The target is a DUF7344 domain-containing protein from Haladaptatus sp. W1.

Target sequence: MNDGEHQHEAGEDTLSTAELHAVLMSEERRQVLQFFLERDESVATMNEVANHLAAPDGGFEEPERAKMALHHALLPKLADTGVLEYDSQSNRTRYRGHKRLEALLSVTSVA

Starting nanobody (VHH), numbered sequentially along the chain: DVQLVESGGGLVQPGGSLRLSCAASESTISGYAIAWYRQGPGEQRELVAVIAVNGLTLYADSVKGRFTISRDNAKNMVYLLMSNLRPEDTAVYYCNRFLGGPWGQGTQVTVSS

A model of the two together, with the target as the first chain:
Amino acid sequence: MNDGEHQHEAGEDTLSTAELHAVLMSEERRQVLQFFLERDESVATMNEVANHLAAPDGGFEEPERAKMALHHALLPKLADTGVLEYDSQSNRTRYRGHKRLEALLSVTSVA
Amino acid sequence: DVQLVESGGGLVQPGGSLRLSCAASESTISGYAIAWYRQGPGEQRELVAVIAVNGLTLYADSVKGRFTISRDNAKNMVYLLMSNLRPEDTAVYYCNRFLGGPWGQGTQVTVSS
């Protein structure tokens, strides 16, 4: 059918409640998202995100392990949902913003 | 974690209403987001509704407009008011901290067709 339809950006896609829940089930994915919510800029390098994940309260003991997880699993998975964009060539990530996702994430930080 | 107990389930006709209750016995729940989940026969447990500490609510599309989640911090309670019930709402309903802890026994809701 529509050969060209797959080329459009997914910036306006609405994740279902089930998809939002699935995204938030991973502590590591929550930490990536929280990194972007705590800063003014929507774009970050992989090194910046990795350093956040490897901070004392993070889930990784060292940035090198965090970078491997970000590149191979965390950023691709989050990009597939449209929550953020990941350019593996430049190692840059752009957070797109999701109102419902941000609301749900804010309640997890109360604990 | 917080210990939560579900109640209020039962058998109801299509179009009917039920109010489920989520009670904490020995811990204060005012500092937590609380969610209702449900699991139908042969299905995975799914999120139904969330109420945040600040009162923000979120609903699954399948129940939006028919279900209302609310909390009463003075009574240490969270409620799920279910209206216009349908056979597909038949499930065991659970309450829990949003993204949290171990599951309770739940409360059965059966909507007869």

All structures and binding outcomes here are computed predictions, with no measurements behind them.

## Variant 1: L58I+F98G

Modeling suggested that L58I+F98G loosened binding relative to the starting design, the first running best. In CDR2, L58 had rested against target T17, R100 and L104, while F98 in CDR3 had covered target H21, L24, L104, V107 and T108. The variant had no reliable pose. Losing the aromatic ring probably emptied a largely nonpolar patch, although either substitution could have contributed.

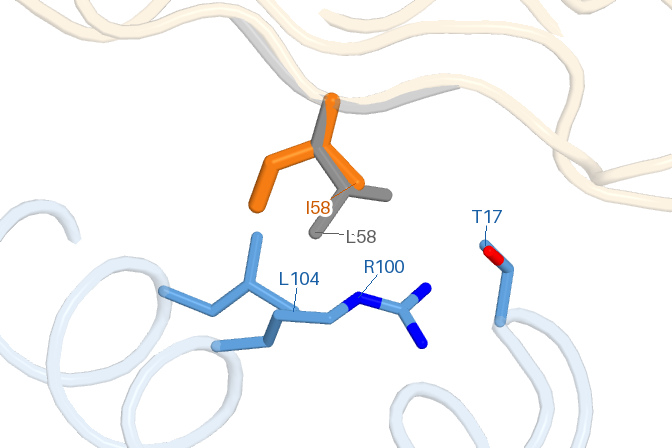
L58I laid onto the earlier pose near target T17, R100 and L104, with the old side chain gray, the new one orange and target residues blue. Each close-up shows one of several predicted models, with close polar atoms joined by dashes; the discussion ignores those that don't recur across predictions.

## Variant 2: A52V

A52V seemed to hurt predicted binding. The small CDR2 alanine had touched target V107, and the valine version could not be placed with confidence. Valine adds two methyl groups close to the backbone, so the position may have lacked room for a branched side chain.

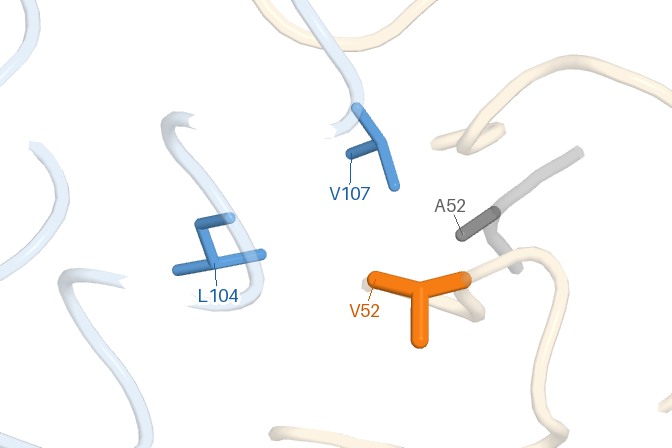
A52V beside target L104 and V107.

## Variant 3: L56I+F98Q

The predicted consequence of L56I+F98Q was greatly weakened binding. L56 in CDR2 had contacted only target A103, whereas F98 had spanned the surface from target H21 to T108. No dependable new contacts emerged. A flexible, polar amide is a plausible misfit among leucines and valine, but its effect was not separated from that of L56I.

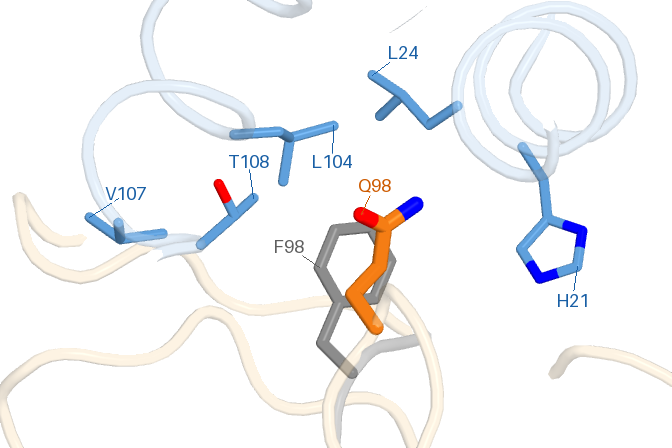
F98Q among target H21, L24, L104, V107 and T108.

## Variant 4: V50Q+F98L

The calculations suggested that V50Q+F98L made binding far looser than in the running best. Both V50 in CDR2 and F98 had leaned on target L104, and the variant's placement was uncertain. Putting a polar group beside that leucine while shrinking the ring to an aliphatic chain may have spoiled its burial from two sides.

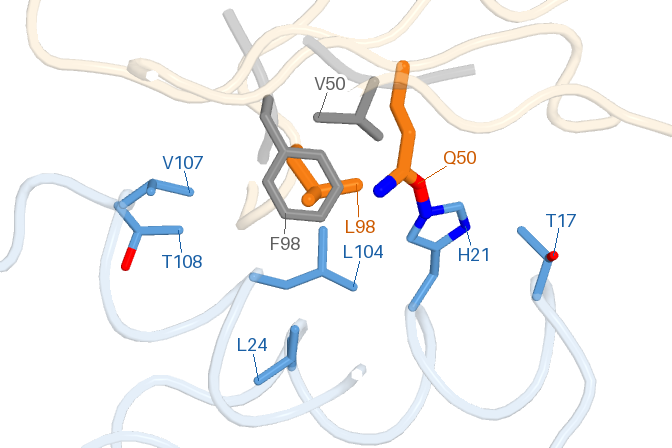
V50Q+F98L with target T17, H21, L24, L104, V107 and T108.

## Variant 5: L58G+Y59M

L58G+Y59M appeared to hurt modeled binding badly, leaving no trustworthy pose. Glycine removed the side chain that had met target T17, R100 and L104. Y59, also in CDR2, had hydrogen-bonded to target T17 through its backbone. Methionine could in principle keep such a bond, but a flexible glycine next door might have unsettled the strand presenting it.

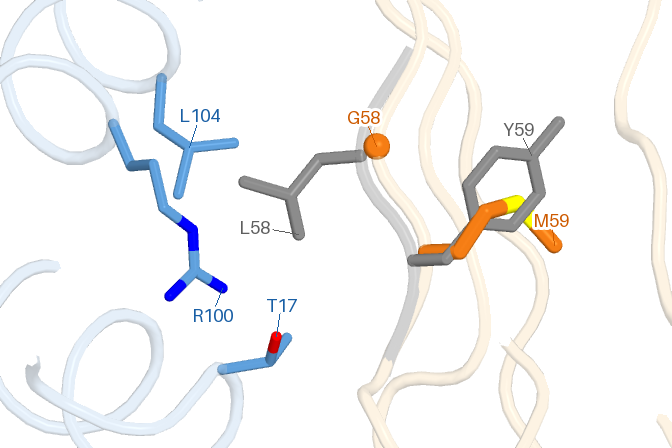
L58G+Y59M overlaid on the earlier pose, with target T17, R100 and L104.

## Variant 6: A52N+L99D

A52N+L99D resulted in much weaker computed binding. A52 had sat against target V107, and L99 in CDR3 against target H21, L24, M25 and T108. The model offered no firm arrangement for their replacements. Both substitutions put polar groups where hydrocarbon had packed, and the cost of stripping water from them, especially from aspartate, was a likely factor.

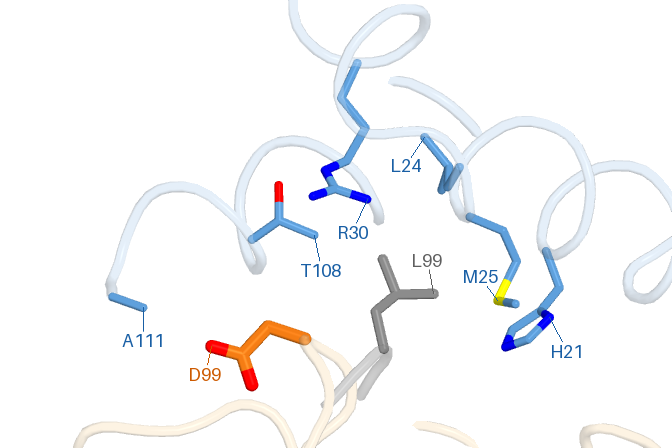
L99D superimposed on the earlier pose near target H21, L24, M25, R30 and T108.

## Variant 7: L58V+L99D

The prediction for L58V+L99D was far looser binding, again without a settled pose. Valine shortened the side chain that had reached target T17, R100 and L104, and aspartate brought charge to the spot facing target L24 and M25. A second large loss involving L99D cast suspicion on it, though neither variant tested it alone.

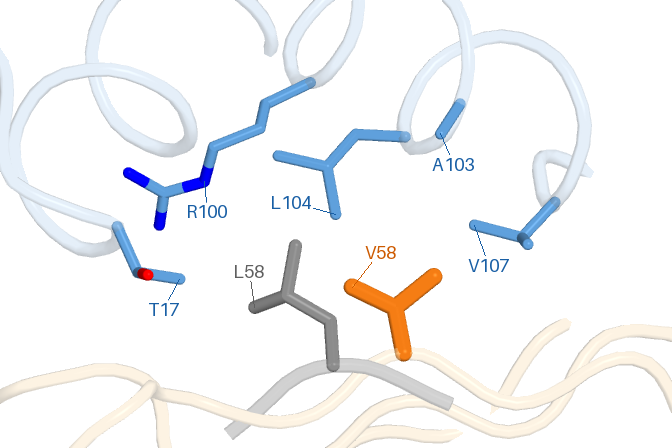
L58V near target T17, R100, A103, L104 and V107.

## Variant 8: F98Y

F98Y seemed to matter little for predicted binding, so the starting design remained the running best. Tyrosine kept the packing with target H21, L24 and L104 and added a hydrogen bond to H21, but gave up target V107 and T108. In the binder framework, Y37 lost its hydrogen bond and packing with target H21, and L47 lost touch with target T17. The new bond may have roughly offset those losses.

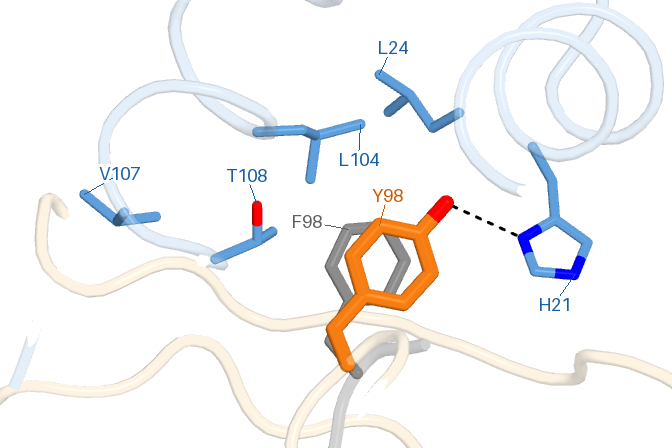
F98Y facing target H21, L24, L104, V107 and T108.

## Variant 9: L58V+L99M

The computed effect of L58V+L99M was weakened binding. No convincing pose showed what became of the leucines' contacts, including target L104 for L58 and target L24 and M25 for L99. The loss was milder than with L58V+L99D, suggesting that binder position 99 tolerated a nonpolar chain better than a carboxylate.

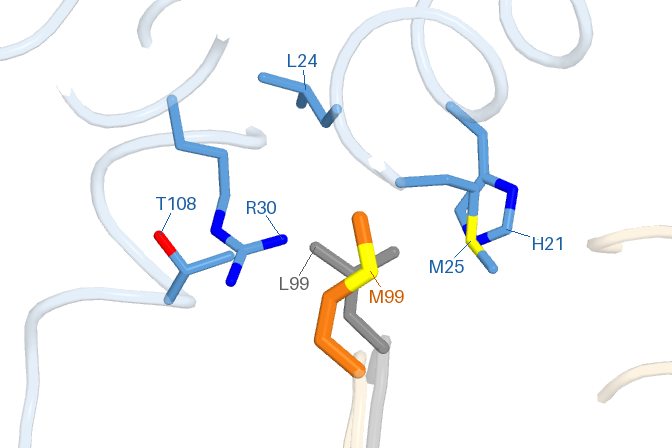
L99M beside target H21, L24, M25, R30 and T108.

## Variant 10: L58I+G100S

The modeled complex suggested that L58I+G100S left binding about the same, and the pair was not carried forward. I58 kept target L104 but traded target T17 and R100 for A103 and V107. Binder position 100 in CDR3 made no consistent contact as glycine or serine, while binder L99 picked up target R30. Isoleucine's apparent acceptability here made F98G the likelier cause of the loss in variant 1.

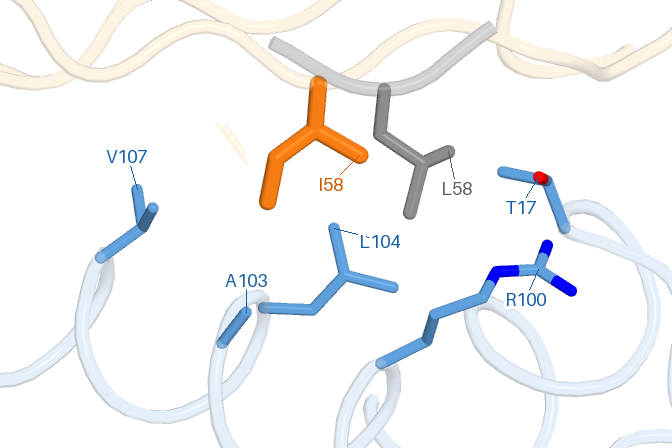
L58I with target T17, R100, A103, L104 and V107.

## Variant 11: L99I

L99I looked very damaging to predicted binding. Leucine had fitted against target H21, L24, M25 and T108, but its isomer yielded no reliable pose. Since size and hydrophobicity hardly changed, shape was the probable issue: isoleucine branches nearer the backbone, which could alter both its reach and the conformation of CDR3.

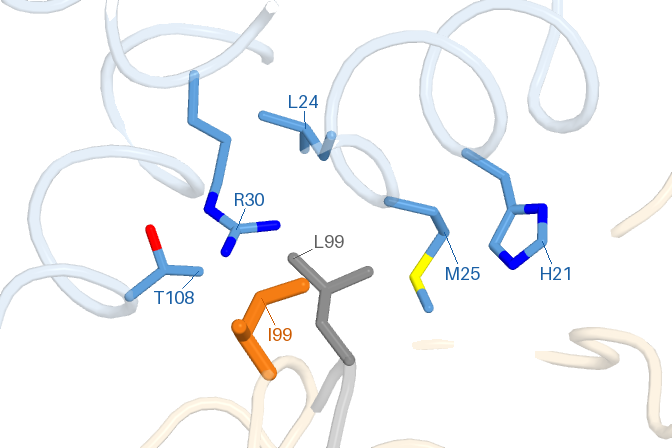
L99I near target H21, L24, M25, R30 and T108.

## Variant 12: L56I+L99S

L56I+L99S led to sharply weakened binding in the model, and the new contacts could not be established. Isoleucine reshaped the side chain next to target A103, while serine was probably too short and polar to cover target L24 and M25. That fitted the sensitivity of binder position 99, although L56I had now appeared in two large losses and could not be cleared.

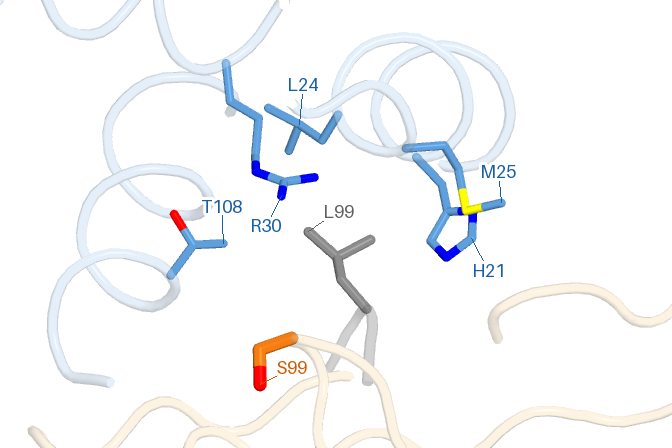
L99S laid onto the earlier pose beside target H21, L24, M25, R30 and T108.

## Variant 13: L99R

Modeling indicated that L99R loosened binding severely. The leucine's packing around target L24 and M25 gave way to an uncertain placement. Arginine's long, charged side chain probably suited that patch poorly, and nearby target R30 may have repelled it. With isoleucine also disfavored, the broader explanation seemed to be loss of leucine's particular fit.

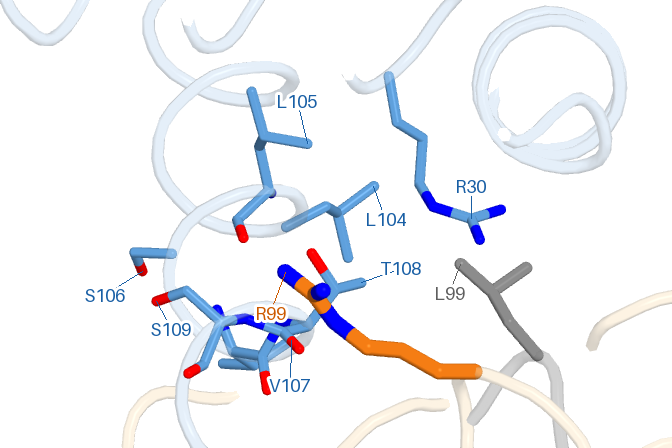
L99R overlaid on the earlier pose, with target R30 and L104 through S109.

## Variant 14: F98W

F98W seemed to help predicted binding, and this variant became the running best. Tryptophan retained the contacts with target H21, L24, L104, V107 and T108 and added a hydrogen bond to T108. Binder V50 and L56 both gained target V107, while binder L47 lost target T17. The indole probably suited this site because it offered a broad face to the nonpolar residues along with an NH able to bond at the patch's polar edge.

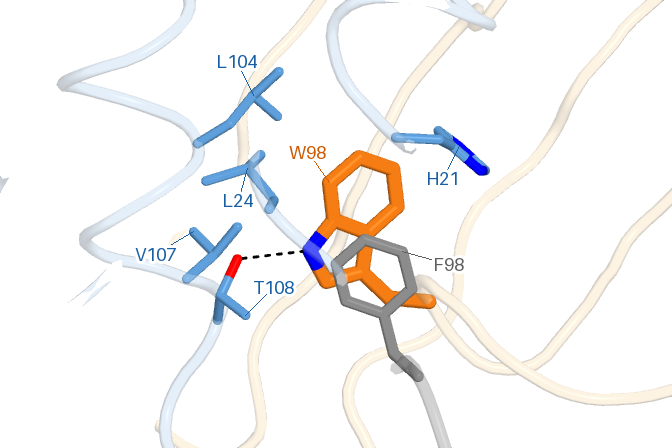
F98W among target H21, L24, L104, V107 and T108.

## Variant 15: L58F+W98Y

The predicted consequence of L58F+W98Y was stronger binding than with F98W, making this the new running best. In the F98W design, L58 had touched target A103, L104 and V107. F58 instead met target T17, L20, R100, A103 and L104, bridging two helical stretches. Y98 hydrogen-bonded to target H21 and packed against H21 and L104, giving up tryptophan's contacts with target L24, V107 and T108.

The pose also shifted. Binder L47, V50 and A52 gained packing with target H21, L104 and A103, respectively, while binder Y37 lost target T17 and H21, including its hydrogen bond. Tyrosine at 98 had earlier been neutral, so the wider reach of F58 was an appealing explanation, but the two rings may have depended on each other.

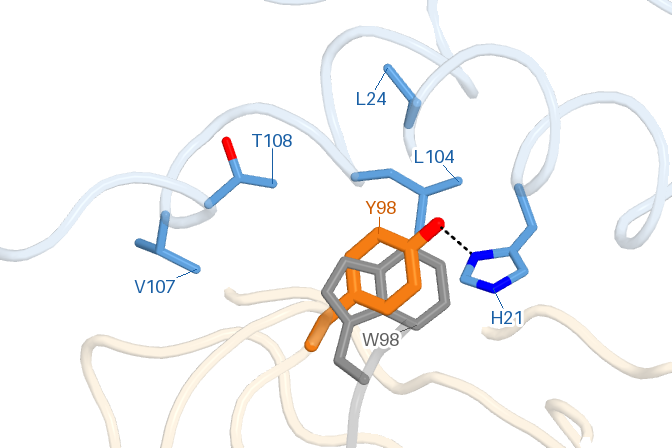
W98Y with target H21, L24, L104, V107 and T108.

## Variant 16: L56G+F58I

The model suggested that L56G+F58I greatly loosened binding versus the running best, with no well-defined pose. L56 had only grazed target A103, whereas F58 had lain across target T17, L20, R100, A103 and L104. Isoleucine had been an acceptable stand-in for leucine in variant 10 but probably could not cover the ring's footprint. Glycine may also have made CDR2 too flexible.

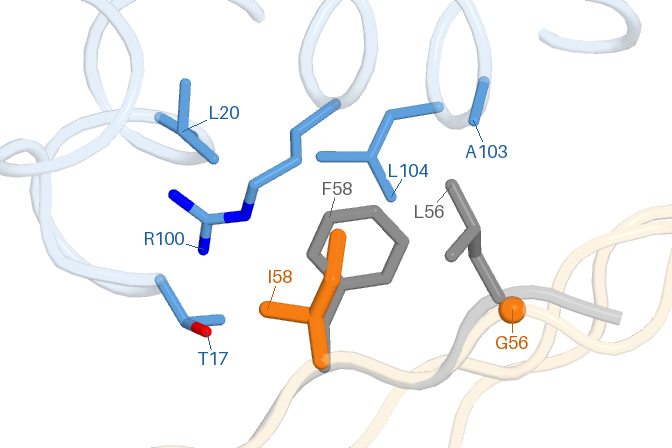
L56G+F58I superimposed on the earlier pose near target T17, L20, R100, A103 and L104.

## Variant 17: G31K+F58N

G31K+F58N appeared to cost a great deal of computed binding and was not kept. G31 in CDR1 had just brushed target V107, so lysine could have crowded that edge. Asparagine replaced the ring lying against target L20 and L104 with a small polar group. Without a credible pose or separate tests, the loss could not be assigned to either substitution.

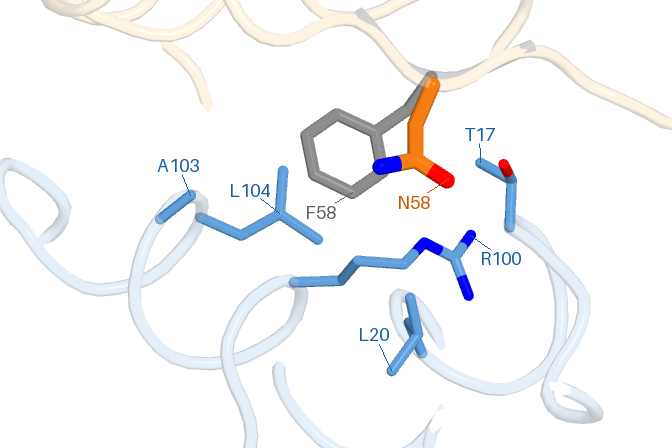
F58N laid onto the earlier pose with target T17, L20, R100, A103 and L104.

## The final design and what the target wants

The overall best was variant 15, which differed from the start by L58F+F98Y. Its predicted binding was far better than the starting design's, although its interface was modeled with only moderate confidence.

Final sequence: DVQLVESGGGLVQPGGSLRLSCAASESTISGYAIAWYRQGPGEQRELVAVIAVNGLTFYADSVKGRFTISRDNAKNMVYLLMSNLRPEDTAVYYCNRYLGGPWGQGTQVTVSS

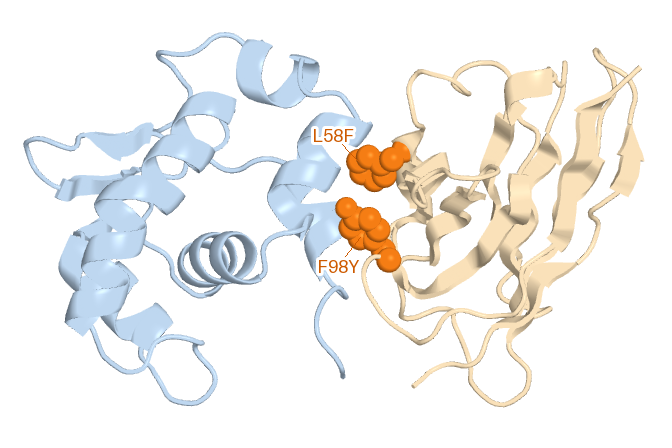
The whole final complex, with the target pale blue, the binder pale orange and the side chains of L58F+F98Y as orange spheres.

The predictions favored aromatic side chains at binder positions 58 and 98. Phenylalanine at 58 spanned the target's helical surface from T17 and L20 to R100, A103 and L104. At 98, a ring that could also hydrogen-bond did best: tryptophan bonding to target T108 or, alongside F58, tyrosine bonding to target H21. Binder position 99 favored leucine, which rested on target L24 in the final model. Every variant replacing it fared worse, even with isoleucine alone.

Around that core, the final model used binder L47 against target H21, V50 against target L104, A52 against target A103, and Y32 and V53 against target V107, plus a backbone hydrogen bond from binder Y59 to target T17. The predictions argued for keeping binder position 52 small and leaving L99 alone. They also disfavored nonaromatic residues at 98, glycine at 58, and polar side chains at 50, 52 or 58, though those cautions came from paired substitutions and are less certain.